Researcher: The target is a DUF5915 domain-containing protein from Actinomycetes.

Target sequence: MASEAGATLALDLDLTPELRRAGLARDAIRLIQETRKNSGLEATDRIRLRYQPHREEAARALVEHRTLVADEVLATDCAEGTPTWPDAESFTDEPLGLTFGSAAHEVLAPGPERAPG

Starting minibinder: GVTVTLRKDGDMYIATIIQIDKNGKKKEVDLNVEPPPEIKDEDDIIKYIMTKIAKSLSRNFGFDEERIKMKYDSKKKKFEVRN

Backbone model:
């Protein structure tokens, strides 16, 4: 509670929608990083990632912050959808409204243009 | 308790593992399994899937992989899991 001299401006805790969505993206990063650790990945291991938002706010957050999320969790292939890779595991977090699935990424082709040999 | 169910989606099997802990908190993991094409026998396919489920139980739910016992009920599409 603020003093009477500056009581109305002591602290404004209301977040703008943009700040709330940025916070959701950070929460997603933390959850994915915990999953990486539980799967035994090293800090520098890269993954492939698919995500399915189940709430509108989470969906908008990932549209706005997909690059940040991918960079922070070292996802070289990150898109909305369901993982189709063998051995992929998908985790659902109900509070965040997000399902994500990942698999370790074999660094053989950074894009579709590479031809095996 | 752990509940493990199995479904097939094309050539992929998907095992869904659900645990509700002592505090009522739910944890759910879906595991993709694609058996090698040389495994044709359905019992061998199920055994292959069981090895993958056991690893996921160990990684994500803290089970001791060496103590896990599983039986598969093909009519219910469920695995009975004992630790």
């Amino acid at each position: 509670m603020a003093s009477e001299a500056g009581a109305t401006l002591a602290l404004d805790l209301d977040l703008t929608p943009e700040l709330r969505r940025a916070g959701l993206a950070r929460d997603a990063i933390r959850l994915i990083q915990e999953t990486r650790k539980n799967s035994g990945l090293e800090a520098t291991d890269r993954i492939r990632l698919r995500y399915q938002p189940h709430r509108e706010e989470a969906a908008r957050a990932l549209v706005e912050h997909r690059t940040l999320v991918a960079d922070e969790v070292l996802a070289t292939d990150c898109a909305e959808g369901t993982p189709t890779w063998p051995d992929a595991e998908s985790f659902t977090d109900e509070p965040l409204g997000l399902t994500f699935g990942s698999a370790a990424h074999e660094v053989l082709a950074p894009g579709p243009e590479r031809a095996p040999g | 308790g752990v509940t493990v169910t199995l479904r097939k989606d094309g050539d992929m099997y998907i095992a869904t593992i659900i645990q509700i802990d002592k505090n009522g908190k739910k944890k759910e993991v879906d595991l993709n399994v694609e058996p090698p094409p040389e495994i044709k026998d359905e019992d061998d396919i199920i055994k292959y899937i069981m090895t993958k489920i056991a690893k996921s139980l160990s990684r994500n739910f803290g089970f001791d992989e060496e103590r896990i016992k599983m039986k598969y009920d093909s009519k219910k599409k469920k695995f009975e899991v004992r630790n």

Modeller: All structures and binding effects discussed here are computed, not measured.

Researcher: What does p.Glu28Thr do in the binder's third strand?

Modeller: It ranks better and becomes the incumbent. Glu28 only grazes the target's Ser90, Phe91 and Thr92, whereas Thr28 makes a backbone hydrogen bond with Thr92. Threonine favors strands, which may help the two backbones pair.

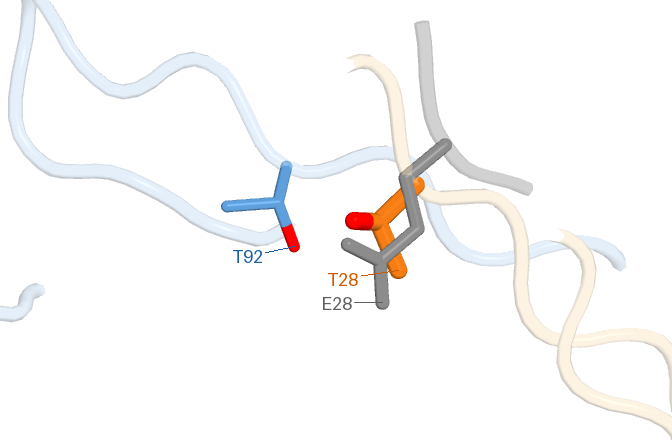
The binder's p.Glu28Thr beside target Thr92, with the old side chain gray, the new one orange and target residues blue. Dashes in these pictures mark polar contacts in a single prediction; the text counts only contacts that most of the models share.

Researcher: And p.Lys26Gln/p.Leu31Ala, in the same strand?

Modeller: Predicted binding is far weaker, so both are dropped. Lys26 skims target Glu94 and Leu31 rests against target Glu89, but the mutant has no reliable placement. Losing leucine's bulk could matter, though the two effects cannot be separated.

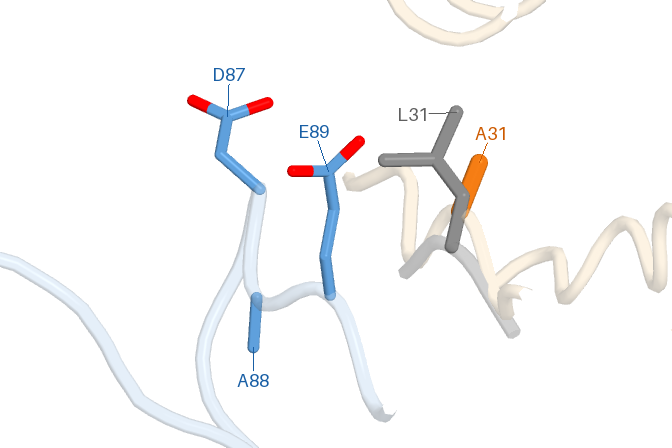
p.Leu31Ala overlaid on the incumbent's pose, near target Asp87, Ala88 and Glu89.

Researcher: What about p.Lys52Glu in the binder's first helix?

Modeller: The mutant ranks far worse and is discarded. Lys52 forms a salt bridge with target Asp87; with glutamate, no trustworthy bound arrangement emerges. Replacing attraction with repulsion between two acids is the likely cause.

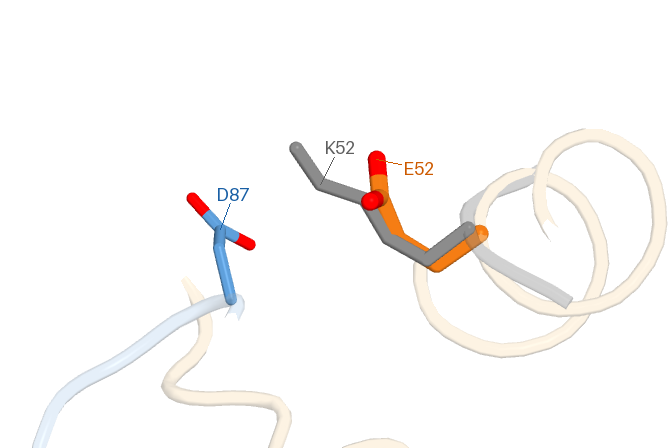
p.Lys52Glu overlaid on the incumbent's pose, beside target Asp87.

Researcher: How does p.Asp30Gly fare in the third strand?

Modeller: It ranks about level, and Asp30 stays. Both residues pair with target Ser90 through the backbone, which needs no side chain. Glycine adds another hydrogen bond to Ser90, while binder Val29 loses contact with target Glu89.

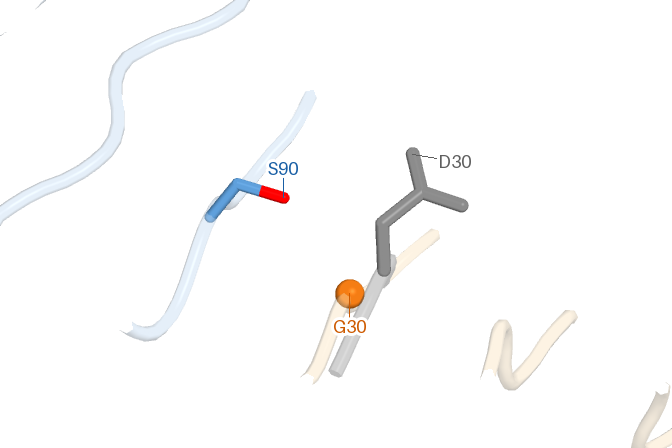
p.Asp30Gly opposite target Ser90.

Researcher: What comes of p.Asn60His in the first helix?

Modeller: It is expected to enhance affinity and is carried forward. Asn60 hydrogen-bonds to target Glu89 and lies against Phe91. Histidine keeps both contacts, reaches the target's helical Asn38 and Ser39, and hydrogen-bonds to Ser39. Its polar ring seems to link the target's strand and helix, outweighing the lost salt bridge between binder Arg59 and target Glu89.

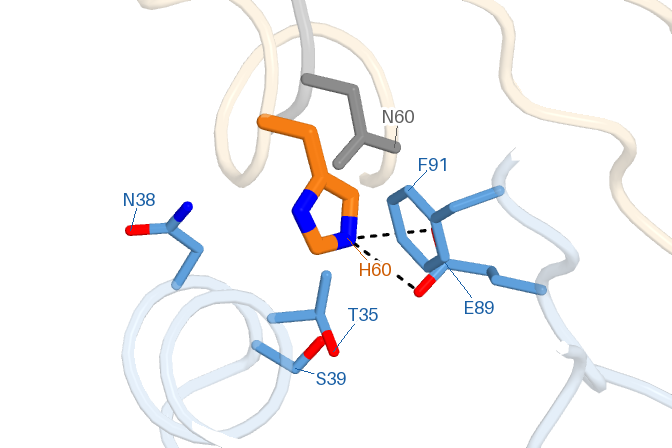
p.Asn60His among target Thr35, Asn38, Ser39, Glu89 and Phe91.

Researcher: And p.Ser56Thr, one turn back along that helix?

Modeller: This mutant outperforms the incumbent in silico and replaces it. Either hydroxyl hydrogen-bonds to target Glu89, while binder Val29 and Leu31 lose their contacts with that residue; Leu31 now lies against target Asp87. The added methyl might steady the hydroxyl, but the contacts do not explain the gain.

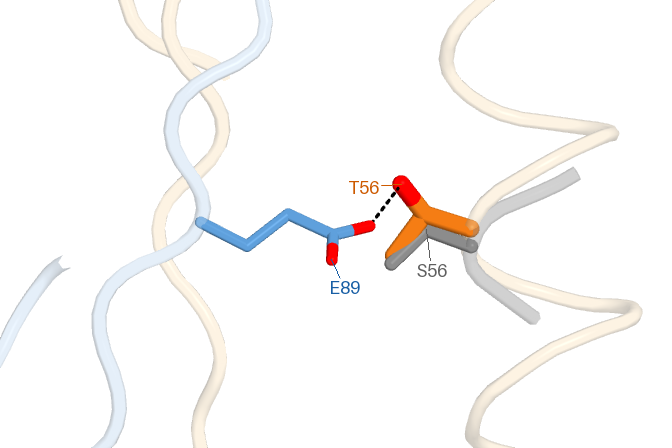
p.Ser56Thr beside target Glu89.

Researcher: What happens with p.Glu34Gln, in a binder loop?

Modeller: Predicted binding is essentially unchanged, so Glu34 remains. Both side chains lean on target Pro86, a contact that apparently needs no negative charge.

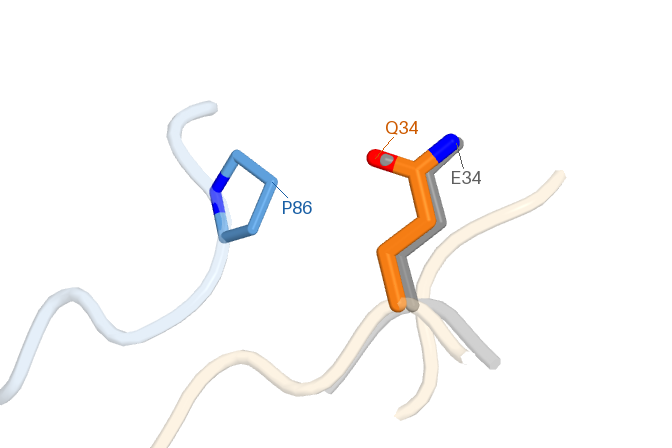
p.Glu34Gln next to target Pro86.

Researcher: How about p.Lys52Arg?

Modeller: It ranks worse, and lysine stays. Arginine preserves the salt bridge and presses against target Asp87, but binder Leu31 loses its own contact there. The broader guanidinium group may crowd the site, so positive charge alone seems insufficient. Binder Thr28's backbone bond to target Thr92, missing from the present incumbent, reappears without rescuing the mutant.

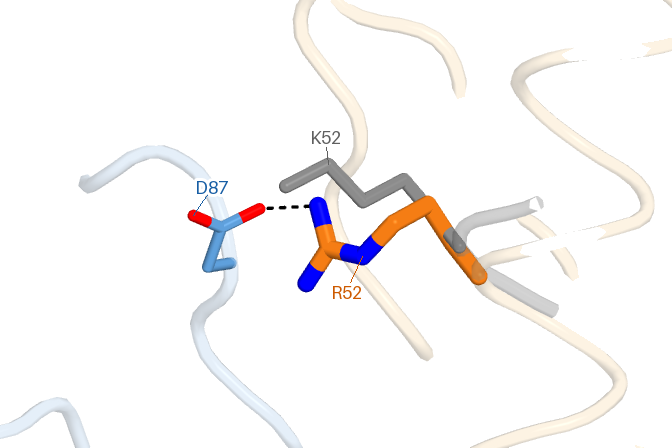
p.Lys52Arg beside target Asp87.

Researcher: What does p.Met12Lys do in the binder's second strand?

Modeller: It is expected to reduce affinity and is not kept. Met12 nestles against target Pro86, whereas lysine only brushes Thr84. Binder Asn32 and Glu34 also lose Pro86, and Asn32 loses its hydrogen bond to the target's Trp85 backbone. Nonpolar methionine probably suits the proline ring and helps seat this whole loop.

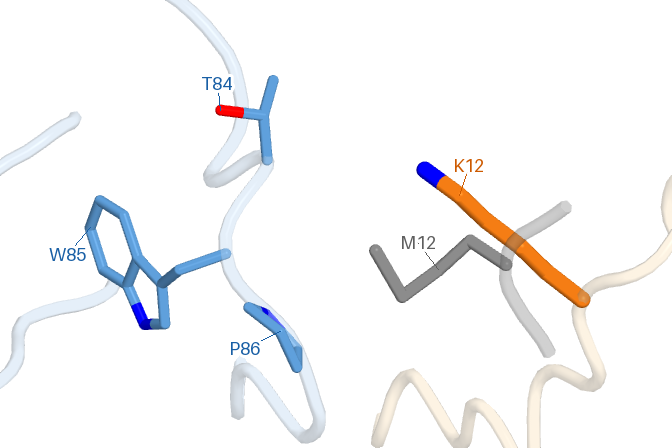
p.Met12Lys near target Thr84, Trp85 and Pro86.

Researcher: And p.Leu31Ala/p.Asn32Arg in the third strand?

Modeller: The pair ranks far worse and is set aside. In the incumbent, Leu31 touches target Asp87. Asn32 hydrogen-bonds to the backbone of target Pro83 and Trp85, lies against Pro86 and Ala88, and pairs its own backbone with Asp87 and Ala88. The mutant cannot be positioned with confidence, and either mutation could be responsible.

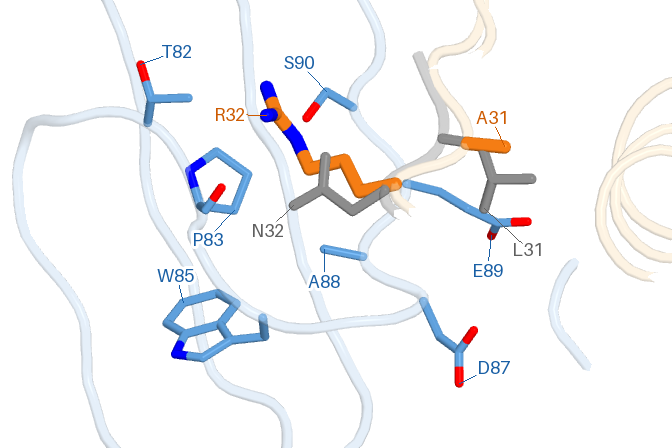
p.Leu31Ala/p.Asn32Arg overlaid on the incumbent's pose, near target Pro83, Trp85, Asp87, Ala88 and Glu89.

Researcher: What about p.Asn32Arg alone?

Modeller: Predicted binding is much weaker here too, so Asn32 stays. Arginine retains the backbone pairing and the bond to target Pro83, and touches Thr84. However, it gives up the Trp85 hydrogen bond and the close fit against Pro86 and Ala88. Asparagine's short amide seems sized to bridge two backbone sites in the target loop, which a long arginine fails to do.

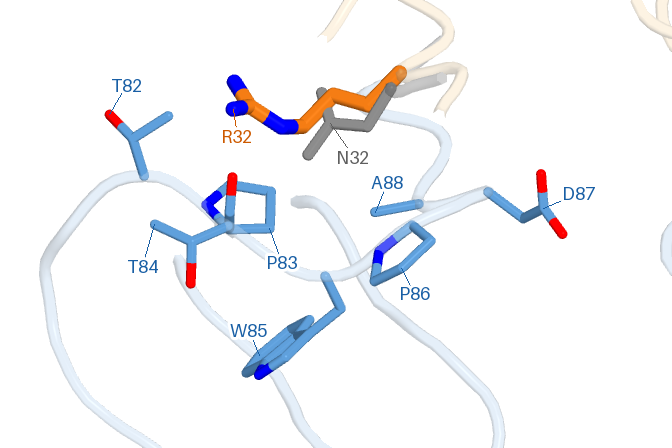
p.Asn32Arg along the target stretch from Thr82 to Ala88.

Researcher: How does p.Leu31Ile/p.His60Gln compare?

Modeller: It underperforms by a wide margin in silico, and neither mutation is kept. Ile31 leaves target Asp87 and scarcely reaches Ala88. Gln60 keeps the hydrogen bonds to target Ser39 and Glu89 and the contacts with Asn38 and Phe91, but fits less snugly against Ser39. Side-chain shape may matter at both positions, though the cost cannot be divided between them.

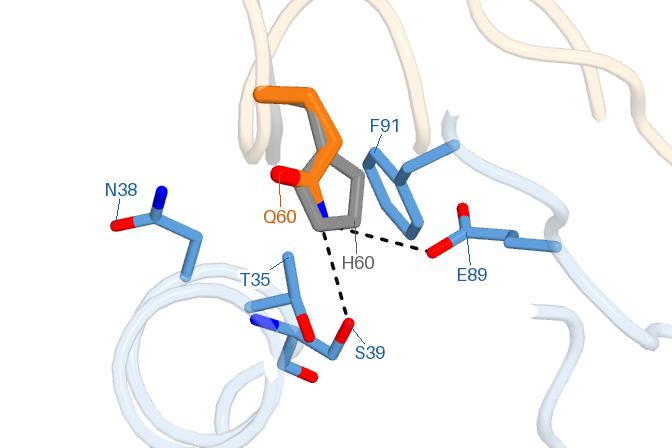
p.His60Gln among target Thr35, Asn38, Ser39, Glu89 and Phe91.

Researcher: And p.Glu34Arg?

Modeller: The ranking hardly moves, and the incumbent stands. Arginine rests on target Pro86 as glutamate does. Acid, amide and base all perform alike here, suggesting that the contact relies on their shared aliphatic stem.

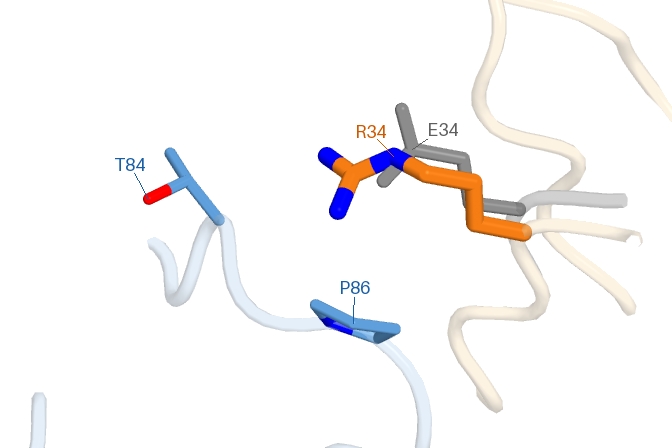
p.Glu34Arg near target Thr84 and Pro86.

Researcher: What is the result of p.Met12Gln/p.Leu31Ile?

Modeller: Predicted binding is weaker, so both are left behind. Gln12 trades contact with target Pro86 for a hydrogen bond to the Thr84 backbone, binder Asn32 also loses Pro86, and Ile31 again slips off target Asp87. A new salt bridge from binder Lys26 to target Glu94 does not compensate. This fits a preference for nonpolar cover over Pro86, although Ile31 may contribute to the loss.

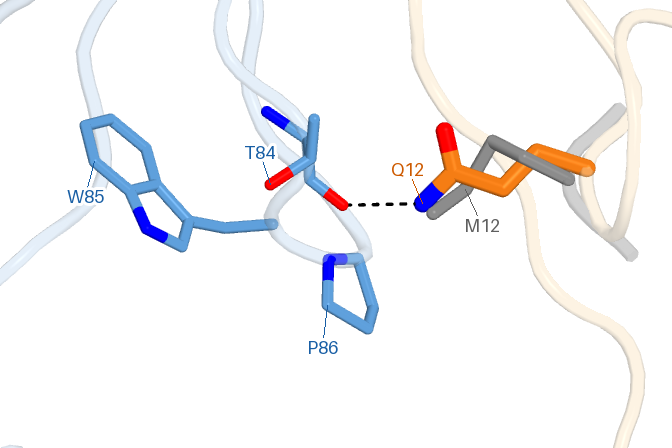
p.Met12Gln near target Thr84, Trp85 and Pro86.

Researcher: What does the reversion p.His60Asn give?

Modeller: It ranks worse, and histidine is retained. Asparagine holds target Glu89 and Phe91 but loses Asn38 and Ser39. Binder Arg59 regains its salt bridge to Glu89, yet that does not make up the difference. Reaching the target helix again looks like histidine's advantage.

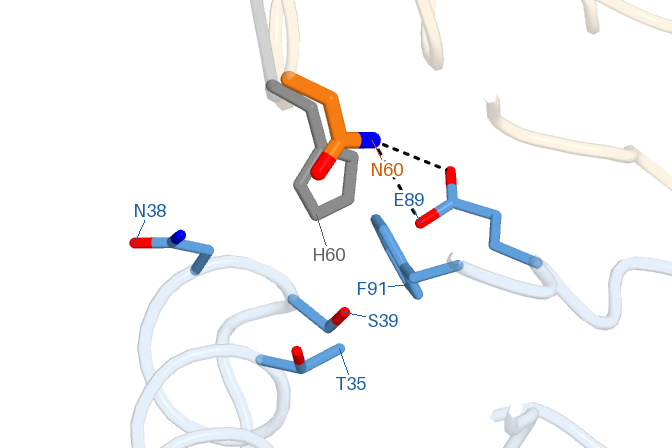
p.His60Asn among target Thr35, Asn38, Ser39, Glu89 and Phe91.

Researcher: How about p.Glu34Lys/p.Met50Gln?

Modeller: Together they are expected to enhance affinity, and this mutant becomes the incumbent. Lys34 touches target Pro86 just as glutamate does, and position 50, in the binder's first helix, has no lasting target contact either way. Binder Thr28 recovers its backbone bond to target Thr92, but that also happens in several lower-ranking mutants. The contacts leave the gain unexplained. Lysine might suit this acidic target, yet arginine makes no difference there, so neither mutation can take the credit.

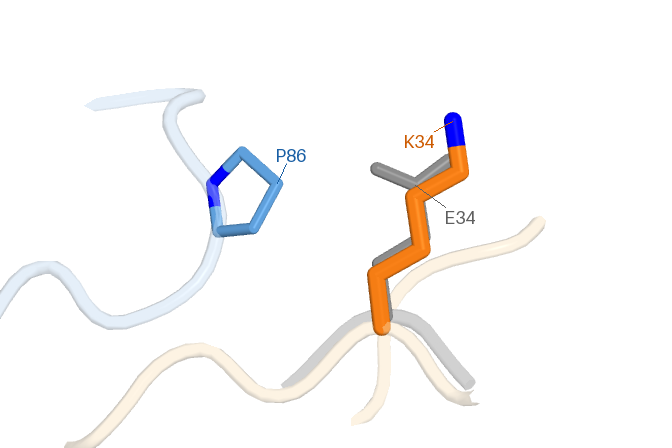
p.Glu34Lys next to target Pro86.

Researcher: And p.Arg59Leu in the first helix?

Modeller: It underperforms in silico, so Arg59 stays. Both residues lie against target Ser39, and the contacts show no clear cause. A long, charged side chain may simply suit these polar surroundings better than leucine.

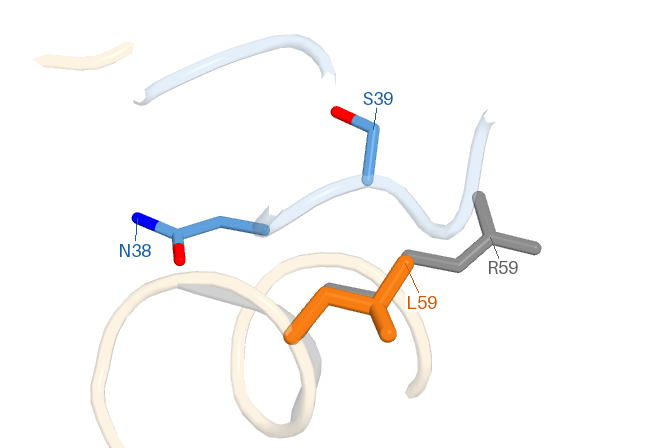
p.Arg59Leu near target Asn38 and Ser39.

Researcher: Which design comes out best overall?

Modeller: The one carrying p.Glu28Thr/p.Glu34Lys/p.Met50Gln/p.Ser56Thr/p.Asn60His. It ranks far better than the starting design, and its interface is predicted with confidence.

Final sequence: GVTVTLRKDGDMYIATIIQIDKNGKKKTVDLNVKPPPEIKDEDDIIKYIQTKIAKTLSRHFGFDEERIKMKYDSKKKKFEVRN

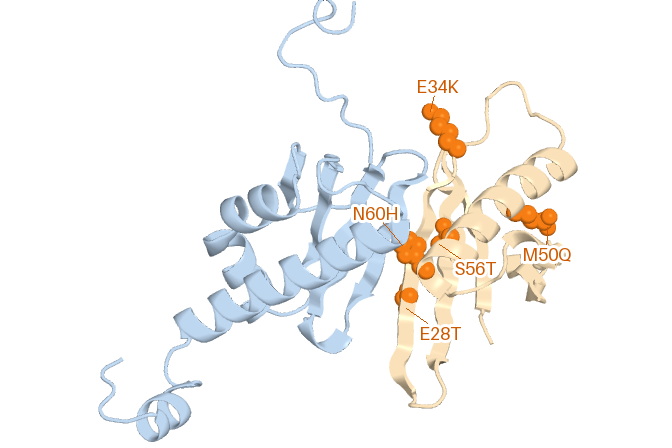
The final complex, with the target pale blue, the binder pale orange and side chains that differ from the start as orange spheres.

Researcher: What does this target want from a binder?

Modeller: The predictions favor a strand that pairs with the target's backbone at Asp87, Ala88, Ser90 and Thr92, through binder positions 32, 30 and 28. Threonine is preferred over glutamate at 28, while 30 tolerates losing its side chain. Position 32 calls for a short amide, asparagine, to grip the target's Pro83 and Trp85 backbone, with nonpolar Met12 covering target Pro86.

From the binder helix, they favor Lys52 against target Asp87, Thr56 offering a hydroxyl to target Glu89, and His60 spanning target Glu89, Phe91, Asn38 and Ser39. Binder position 34 accepts long side chains of varied charge, and Lys34 is favored only as tested, together with Gln50.

In the binder, the predictions argue most strongly against an acid at 52 or arginine at 32, and also against arginine at 52, lysine at 12, leucine at 59 and asparagine at 60. Leu31 is best left in place, since every mutant replacing it ranks worse, although each also carries another mutation.